The target is a DUF4325 domain-containing protein from Methanosarcina, and the sequence used here may be just one domain of it.

Target sequence: MGILTEERVKINVFETVGENCCVAACDGQKVYDIITAALCEDKKIEVSFADVNELTPAFLNSAIGQLYGCFPAEQIESSLLFTDISEEDEIILKRVIERAKTYFEHAYLCRKALKDVLGGEEDA

The site is helical. One end includes the target's Asn61, Ser62, Gln66, Arg99, Tyr103 and Phe104, and the surface continues past His106, Ala107 and Arg111 to Leu114 and Leu118. A 94-residue minibinder meets it with its second and third helices and the loop between them.

Starting binder: SEEEEFEEFVKEAEALLKKVLKIPEEEDDEEEDEEKREEFLKALERALEAIERKMYQFLFNKFPDAPDEEAKELWEAIFKILAEKIKPVLKRRQ

A model of the two together, with the target as the first chain:
């Protein structure tokens, strides 16, 4: 199964959202929930934007950018394939990903700094 | 309004954090169980990660044109508030 068969979950964004305008963060959350379930099972995912007429940063932040707060970037980027996305929307997606990576890296450093300030077990 | 939405976010973040910090708030440390301490720290980490994701969505959905540096500064301000609530609890668990 694992070696000989690529197990790939296909997510049709239009079908998941139920309409062709993908603009709301709450609709992005629906896609995010499906992707996270698949990533937790170490599956590969194809995210298809077929029949989607409008994409916004708000939708993409929730659906894709948020993943960078839960999973290593390497896992996300090796597991997700984006298909049927226009050149214009791909530019938006790339910007969303870059901002998400920057934000979550900074957030991680804040948590690490808090742990270091408390000294963990050393502050005894 | 944007101020009302921000205040609602802060309340949600504080409520999530309070649940985690409240778990051992009244307990004697009789149960110096390393497993329970580890579970508490994991729950705290998960709560902080959830708050970070909620703040991410708030910042970039409500203020999509904000410069990246301004977004970092806002998160730092919020995180400082949260950290001041966390520090006393962590020190008491030594």
């Amino acid at each position: 199964m694992g070696i000989l068969t690529e197990e790939r979950v296909k997510i049709n964004v239009f079908e998941t959202v139920g309409e062709n305008c993908c603009v709301a963060a709450c609709d992005g959350q629906k896609v995010y929930d499906i992707i996270t379930a698949a990533l937790c099972e170490d599956k590969k995912i194809e995210v298809s934007f077929a029949d989607v007429n409008e994409l916004t940063p708000a939708f993409l932040n929730s659906a894709i950018g948020q993943l960078y707060g839960c999973f290593p970037a390497e896992q996300i980027e090796s597991s997700l394939l984006f298909t049927d996305i226009s050149e214009e929307d791909e530019i938006i997606l790339k910007r969303v990903i870059e901002r998400a990576k920057t934000y979550f890296e900074h957030a991680y450093l804040c948590r690490k700094a808090l742990k270091d300030v408390l000294g963990g077990e050393e502050d005894a | 309004s944007e101020e009302e939405e921000f205040e609602e976010f802060v309340k949600e973040a504080e409520a999530l954090l309070k649940k985690v910090l409240k778990i051992p708030e009244e307990e004697d440390d009789e149960e110096e169980d390393e497993e329970k301490r580890e579970e508490f720290l994991k729950a705290l980490e998960r709560a902080l990660e959830a708050i970070e994701r909620k703040m991410y969505q708030f910042l970039f959905n409500k203020f999509p044109d904000a410069p990246d540096e301004e977004a970092k500064e806002l998160w730092e301000a919020i995180f400082k508030i949260l950290a001041e609530k966390i520090k006393p609890v962590l020190k008491r668990r030594q």

All structures and binding outcomes here are computational estimates, and none has been measured. Each round makes mutations in the parent, meaning the best binder so far, and is compared with it.

Problem 1. How does the starting design respond to E52Q, F60A and F79M?

Solution. By the model, it becomes far less likely to bind. Gln52 trades a salt bridge to the target's Arg111 for a hydrogen bond. Ala60 loses the ring's packing against the target's Arg99 and Tyr103, while Met79 keeps target Leu114 but loses Cys110 and Arg111. Removing the aromatic rings may leave the interface underfilled. The parent stays.

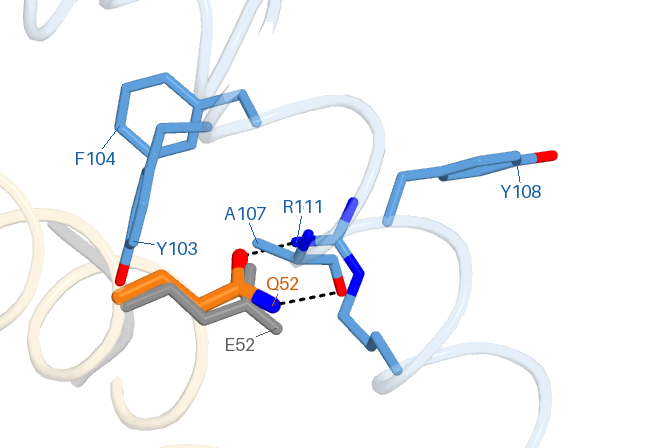
E52Q near the target's Tyr103, Ala107 and Arg111, with the old side chain gray, the new one orange and target residues blue. Dashes in these pictures mark polar contacts in a single prediction; the description keeps to bonds found in a majority of the models.

Problem 2. What happens with E52Q, F60H and E76D?

Solution. Binding is far less likely in the model, and the parent is kept. No reliable complex emerges, so the new contacts are unknown. Histidine is more polar than phenylalanine and may suit the packing against target Tyr103 poorly, but the mutations cannot be separated.

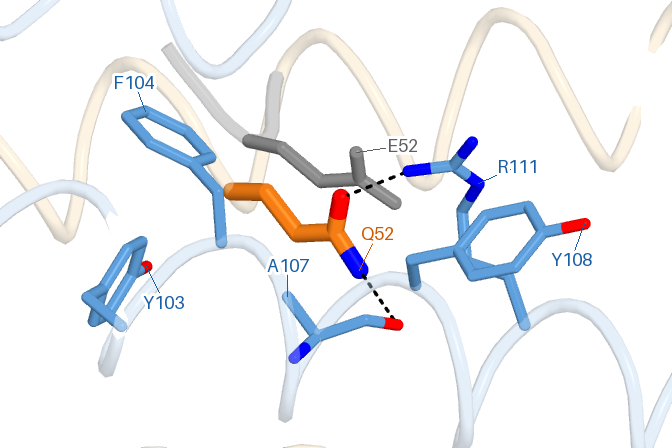
E52Q beside the target's Tyr103, Ala107 and Arg111.

Problem 3. What do E52L, Q57R and F79Y do to the parent?

Solution. The model finds this variant far less likely to bind, and it is dropped. Its placement is too uncertain to read. Leu52 cannot form glutamate's salt bridge with target Arg111, Arg57 adds charge and Tyr79 adds a hydroxyl to a packing side chain, but which matters is unknown.

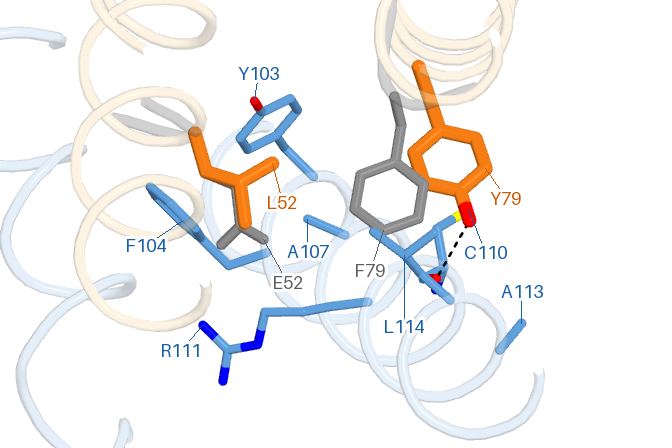
E52L and F79Y with the target's Ala107, Cys110, Arg111 and Leu114.

Problem 4. How does a binder carrying R37Q, E49D and P64T compare?

Solution. It is far less likely to bind, by the model, so the parent stands. Again there is no dependable structure. In the parent, Arg37 has no steady partner, Glu49 pairs with target Arg111, and Pro64's backbone bonds to target Arg99. Losing proline might loosen the loop.

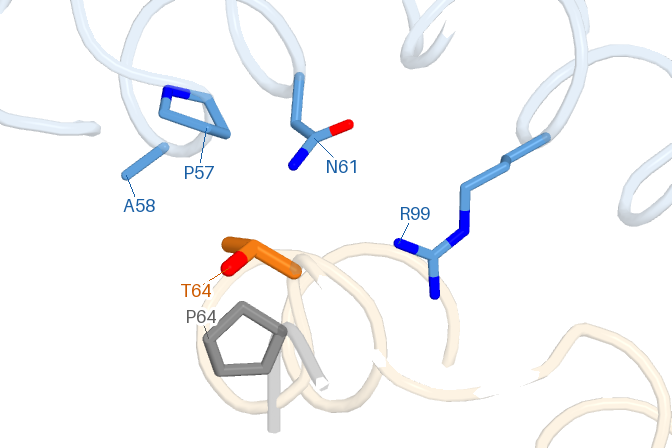
P64T near the target's Pro57, Asn61 and Arg99.

Problem 5. What follows from Y56F, Q57L and W75H?

Solution. The model rates the design more likely to bind, and it becomes the parent. Phe56 gives up tyrosine's hydrogen bonds but keeps its packing among the target's Asn61, Gly65, Gln66, Ala100, Tyr103 and Phe104. Leu57 replaces hydrogen bonds to target Gln29 and Ser62 with packing on Asn61, Ser62 and Gln66. His75 retains tryptophan's contacts with target Tyr103 and Ala107, hydrogen-bonds to Tyr103, and reaches His106 and Cys110. Close fit may matter more here than the lost bonds, though the credit is shared.

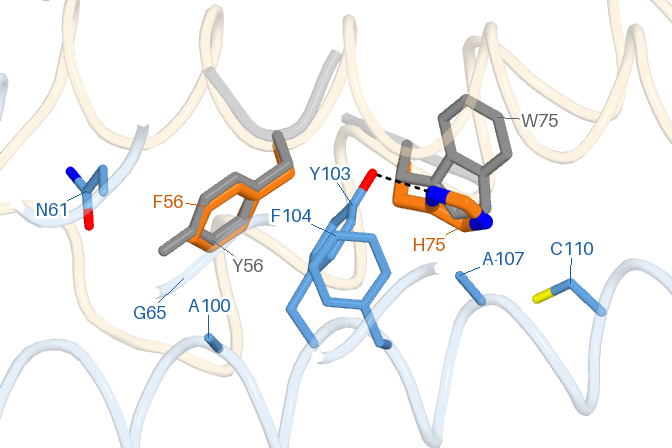
Y56F and W75H around the target's Tyr103, Phe104 and Ala107.

Problem 6. Where do L57H, A66Q and E76L take this parent?

Solution. They make binding far less likely, by the model, and are discarded. His57 gains a hydrogen bond to target Gln66 but leaves target Asn61. The binder's Gln66 keeps alanine's backbone bond to target Arg99. Leu76 cannot hydrogen-bond to target His106 as glutamate does and only grazes it, which may be part of the cost.

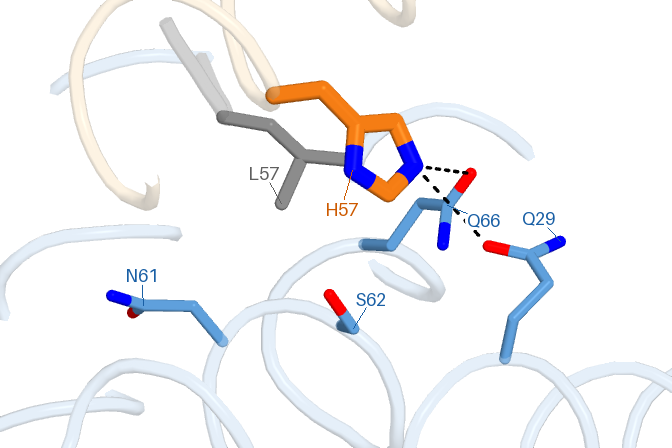
L57H beside the target's Asn61, Ser62 and Gln66.

Problem 7. What is the effect of E49I, P67S and E76D?

Solution. Binding becomes more likely in the model, and all three are carried forward. Ile49 loses a salt bridge but still packs on target Arg111. Ser67, like proline, only brushes target Arg99. The shorter Asp76 keeps the hydrogen bond to target His106 without the packing. These contacts do not explain the gain, though elsewhere the binder's Arg53 now bonds to target Gln66 and touches Cys70.

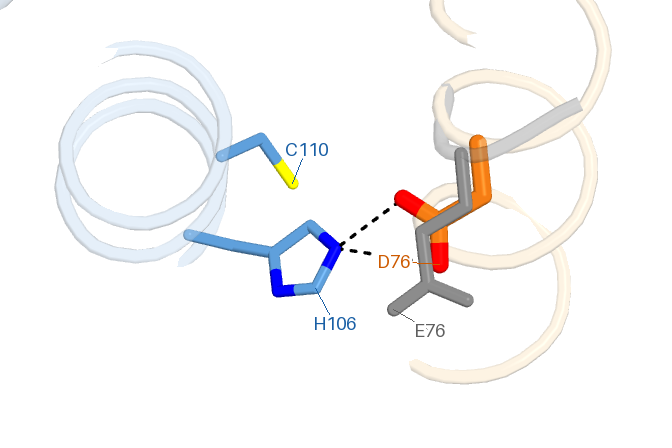
E76D next to the target's His106 and Cys110.

Problem 8. How do L48A, F56W and L57I fare?

Solution. This combination is less likely to bind, by the model, and the parent remains. Trp56 adds hydrogen bonds and reaches target Arg99, while Ile57 keeps leucine's partners. Ala48, however, all but loses target Arg111, and the binder's Ile49 and Glu52 lose it too. Uncovering that arginine may outweigh what the larger ring adds.

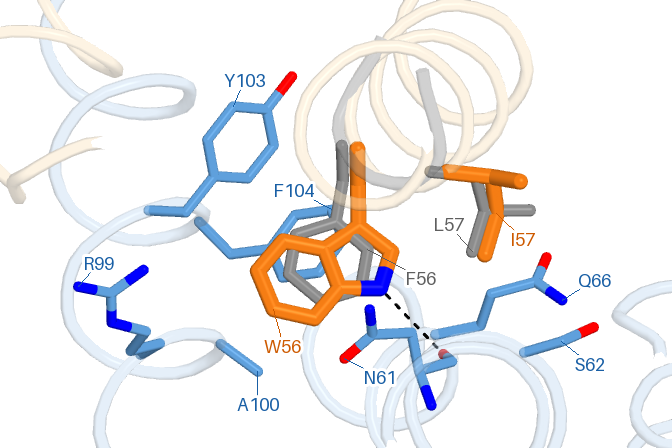
F56W and L57I among the target's Asn61, Gln66, Tyr103 and Phe104.

Problem 9. What comes of E52P, P64Q and D68P?

Solution. The modelled likelihood of binding falls sharply, so none is kept. Pro52 loses the salt bridge to target Arg111, and proline within a helix probably strains it. Gln64 loses the loop's backbone bond at that position to target Arg99, and Pro68 gives up both the salt bridge to Arg99 and contact with target Thr102.

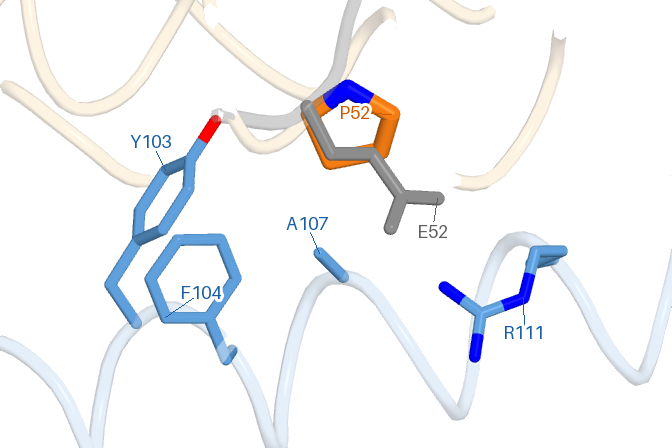
E52P near the target's Tyr103, Ala107 and Arg111.

Problem 10. What changes with E52R, L59Y and D76G?

Solution. The variant is far less likely to bind, by the model, and is set aside. Arg52 puts a positive charge where glutamate paired with target Arg111, plausibly repelling it. Tyr59 bonds to target Arg99 instead of packing on Tyr103. Gly76 loses target His106, and the binder's His75 slips off target Tyr103 and His106.

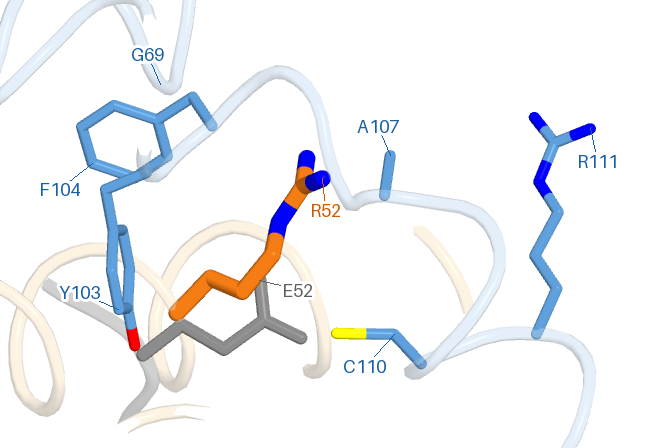
E52R with the target's Ala107, Cys110 and Arg111.

Problem 11. How does the parent take R37K, F56R and F60M?

Solution. The model judges it far less likely to bind, leaving the parent in place. No trustworthy arrangement is predicted. Arg37 only skims target Leu118 in the parent, so the lost rings are likelier causes: both pack on target Tyr103, and Arg56 would bring charge into a closely packed spot.

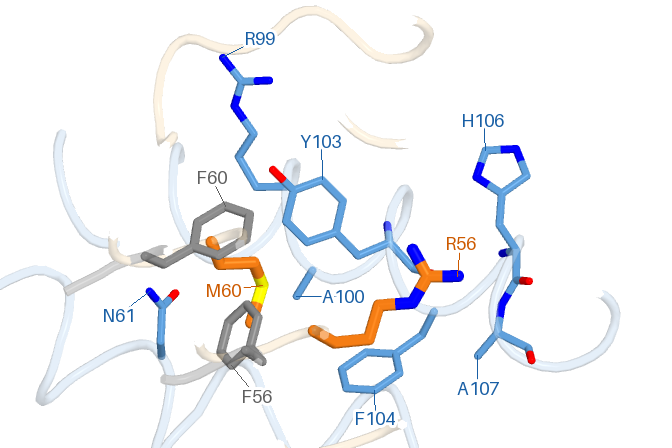
F56R and F60M near the target's Asn61, Arg99, Tyr103 and Phe104.

Problem 12. What results from R53L, M55Y and P64W?

Solution. Binding is less likely, by the model, and the parent holds. Tyr55 packs on target Tyr103, which methionine hardly meets, and Trp64 adds packing on target Pro57, Arg95 and Val96. Leu53 keeps arginine's packing but loses its hydrogen bonds to target Tyr32 and Gln66. Those bonds, or proline's rigidity, may be worth more than the added surface.

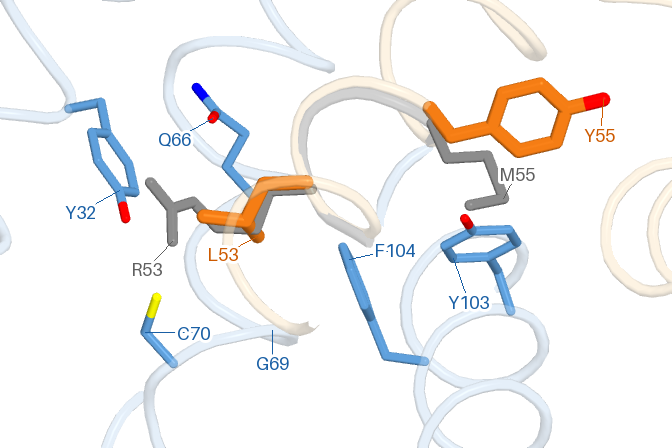
R53L and M55Y with the target's Tyr32, Gln66, Cys70 and Tyr103.

Problem 13. What do I49E, E52G and F60D bring?

Solution. They leave the design less likely to bind in the model and are not adopted. Glu49 regains its salt bridge to target Arg111, while Gly52 loses its own and may weaken the helix. Asp60 bonds to target Asn61 but abandons Arg99 and Tyr103, again suggesting a need for a large nonpolar ring there.

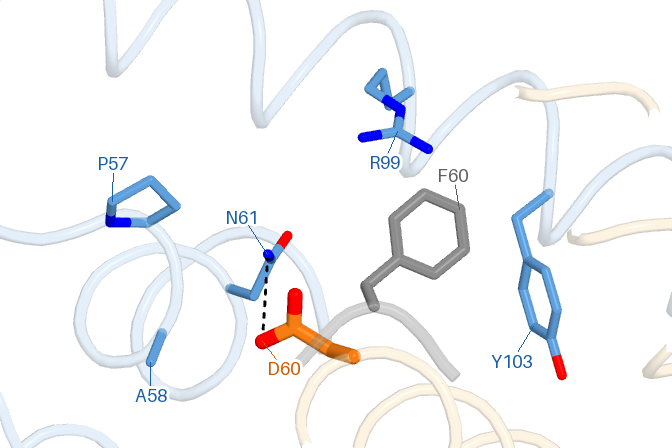
F60D beside the target's Asn61, Arg99 and Tyr103.

Problem 14. How do N61A, D68F and I86F affect the design?

Solution. By the model, binding is far less likely, and the parent is retained. The binder's Ala61 loses its hydrogen bond to the target's Asn61 and most contact with Ala58. Phe68 packs on target Thr102 and Tyr103 in place of the Arg99 salt bridge. Phe86 loses target Leu114, as does the binder's Lys87. Losses at both ends of the site may add up.

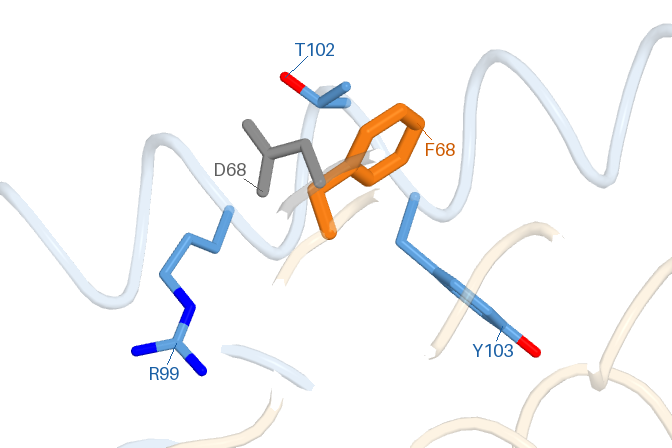
D68F near the target's Arg99, Thr102 and Tyr103.

Problem 15. What happens with I49E, K87L and L90M?

Solution. The model finds it about as likely to bind as the parent, which stays. Glu49 restores the salt bridge to target Arg111, while Leu87 and Met90 preserve packing on target Leu114 and Leu118, respectively. The binder's Arg53 loses its bond to target Gln66. These positions appear to accept substitutes that maintain the packing.

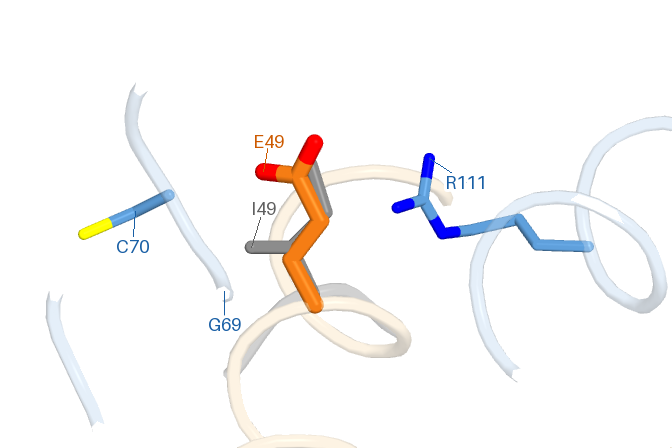
I49E with the target's Gly69, Cys70 and Arg111.

Problem 16. What is the outcome of E52Q, D68P and K87M?

Solution. The modelled likelihood of binding is essentially unchanged, and the parent is kept. Gln52 replaces the salt bridge to target Arg111 with a hydrogen bond and still packs there. Pro68 loses target Arg99 and Thr102, while Met87 shifts from target Leu114 to Val117 and Leu118. Neither lost salt bridge seems essential, which points toward the accompanying mutations in rounds 1, 2 and 9.

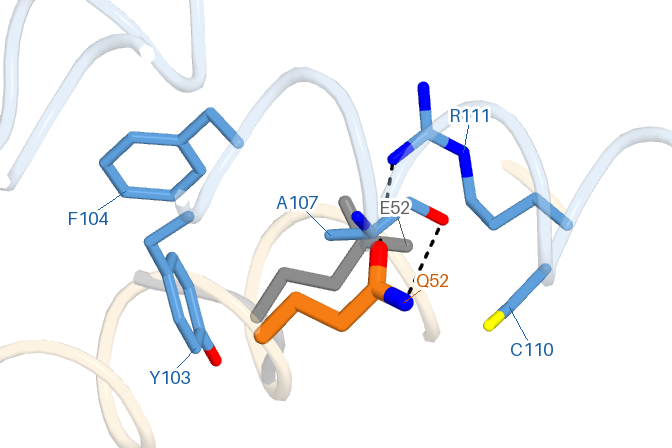
E52Q beside the target's Tyr103, Ala107 and Arg111.

The best design comes from round 7 and carries E49I, Y56F, Q57L, W75H, P67S and E76D. By the model, it is far more likely to bind than the start, and its interface is confidently predicted.

Final binder: SEEEEFEEFVKEAEALLKKVLKIPEEEDDEEEDEEKREEFLKALERALIAIERKMFLFLFNKFPDASDEEAKELHDAIFKILAEKIKPVLKRRQ

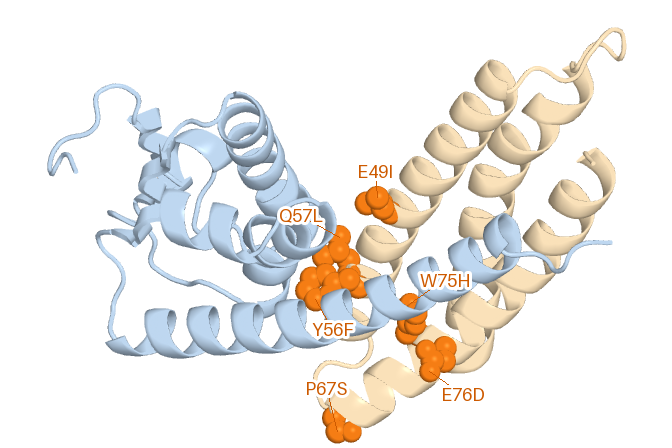
The whole final complex, with the target pale blue, the binder pale orange and side chains that differ from the start as orange spheres.

Although no mutation is tested alone, the predictions favor close packing around the target's Tyr103: phenylalanine at binder positions 56 and 60, Leu59 and His75, with Leu57 alongside on target Ser62 and Gln66. They favor covering target Arg111 with Leu48, Phe79 and a side chain at 52 that can both pack and hydrogen-bond, such as glutamate or glutamine. Binder position 49 accepts isoleucine or glutamate.

Around this core, the favored designs keep Arg53 near target Tyr32 and Gln66, Asn61 against the target's Asn61, Pro64 in the loop by target Arg99, and an acidic residue at 76 for target His106. Binder positions 86, 87 and 90 supply aliphatic packing on target Leu114 and Leu118. The predictions argue against removing the ring at 60, positive charge at 52 or 56, proline or glycine at 52, and adding bulk at the expense of existing contacts.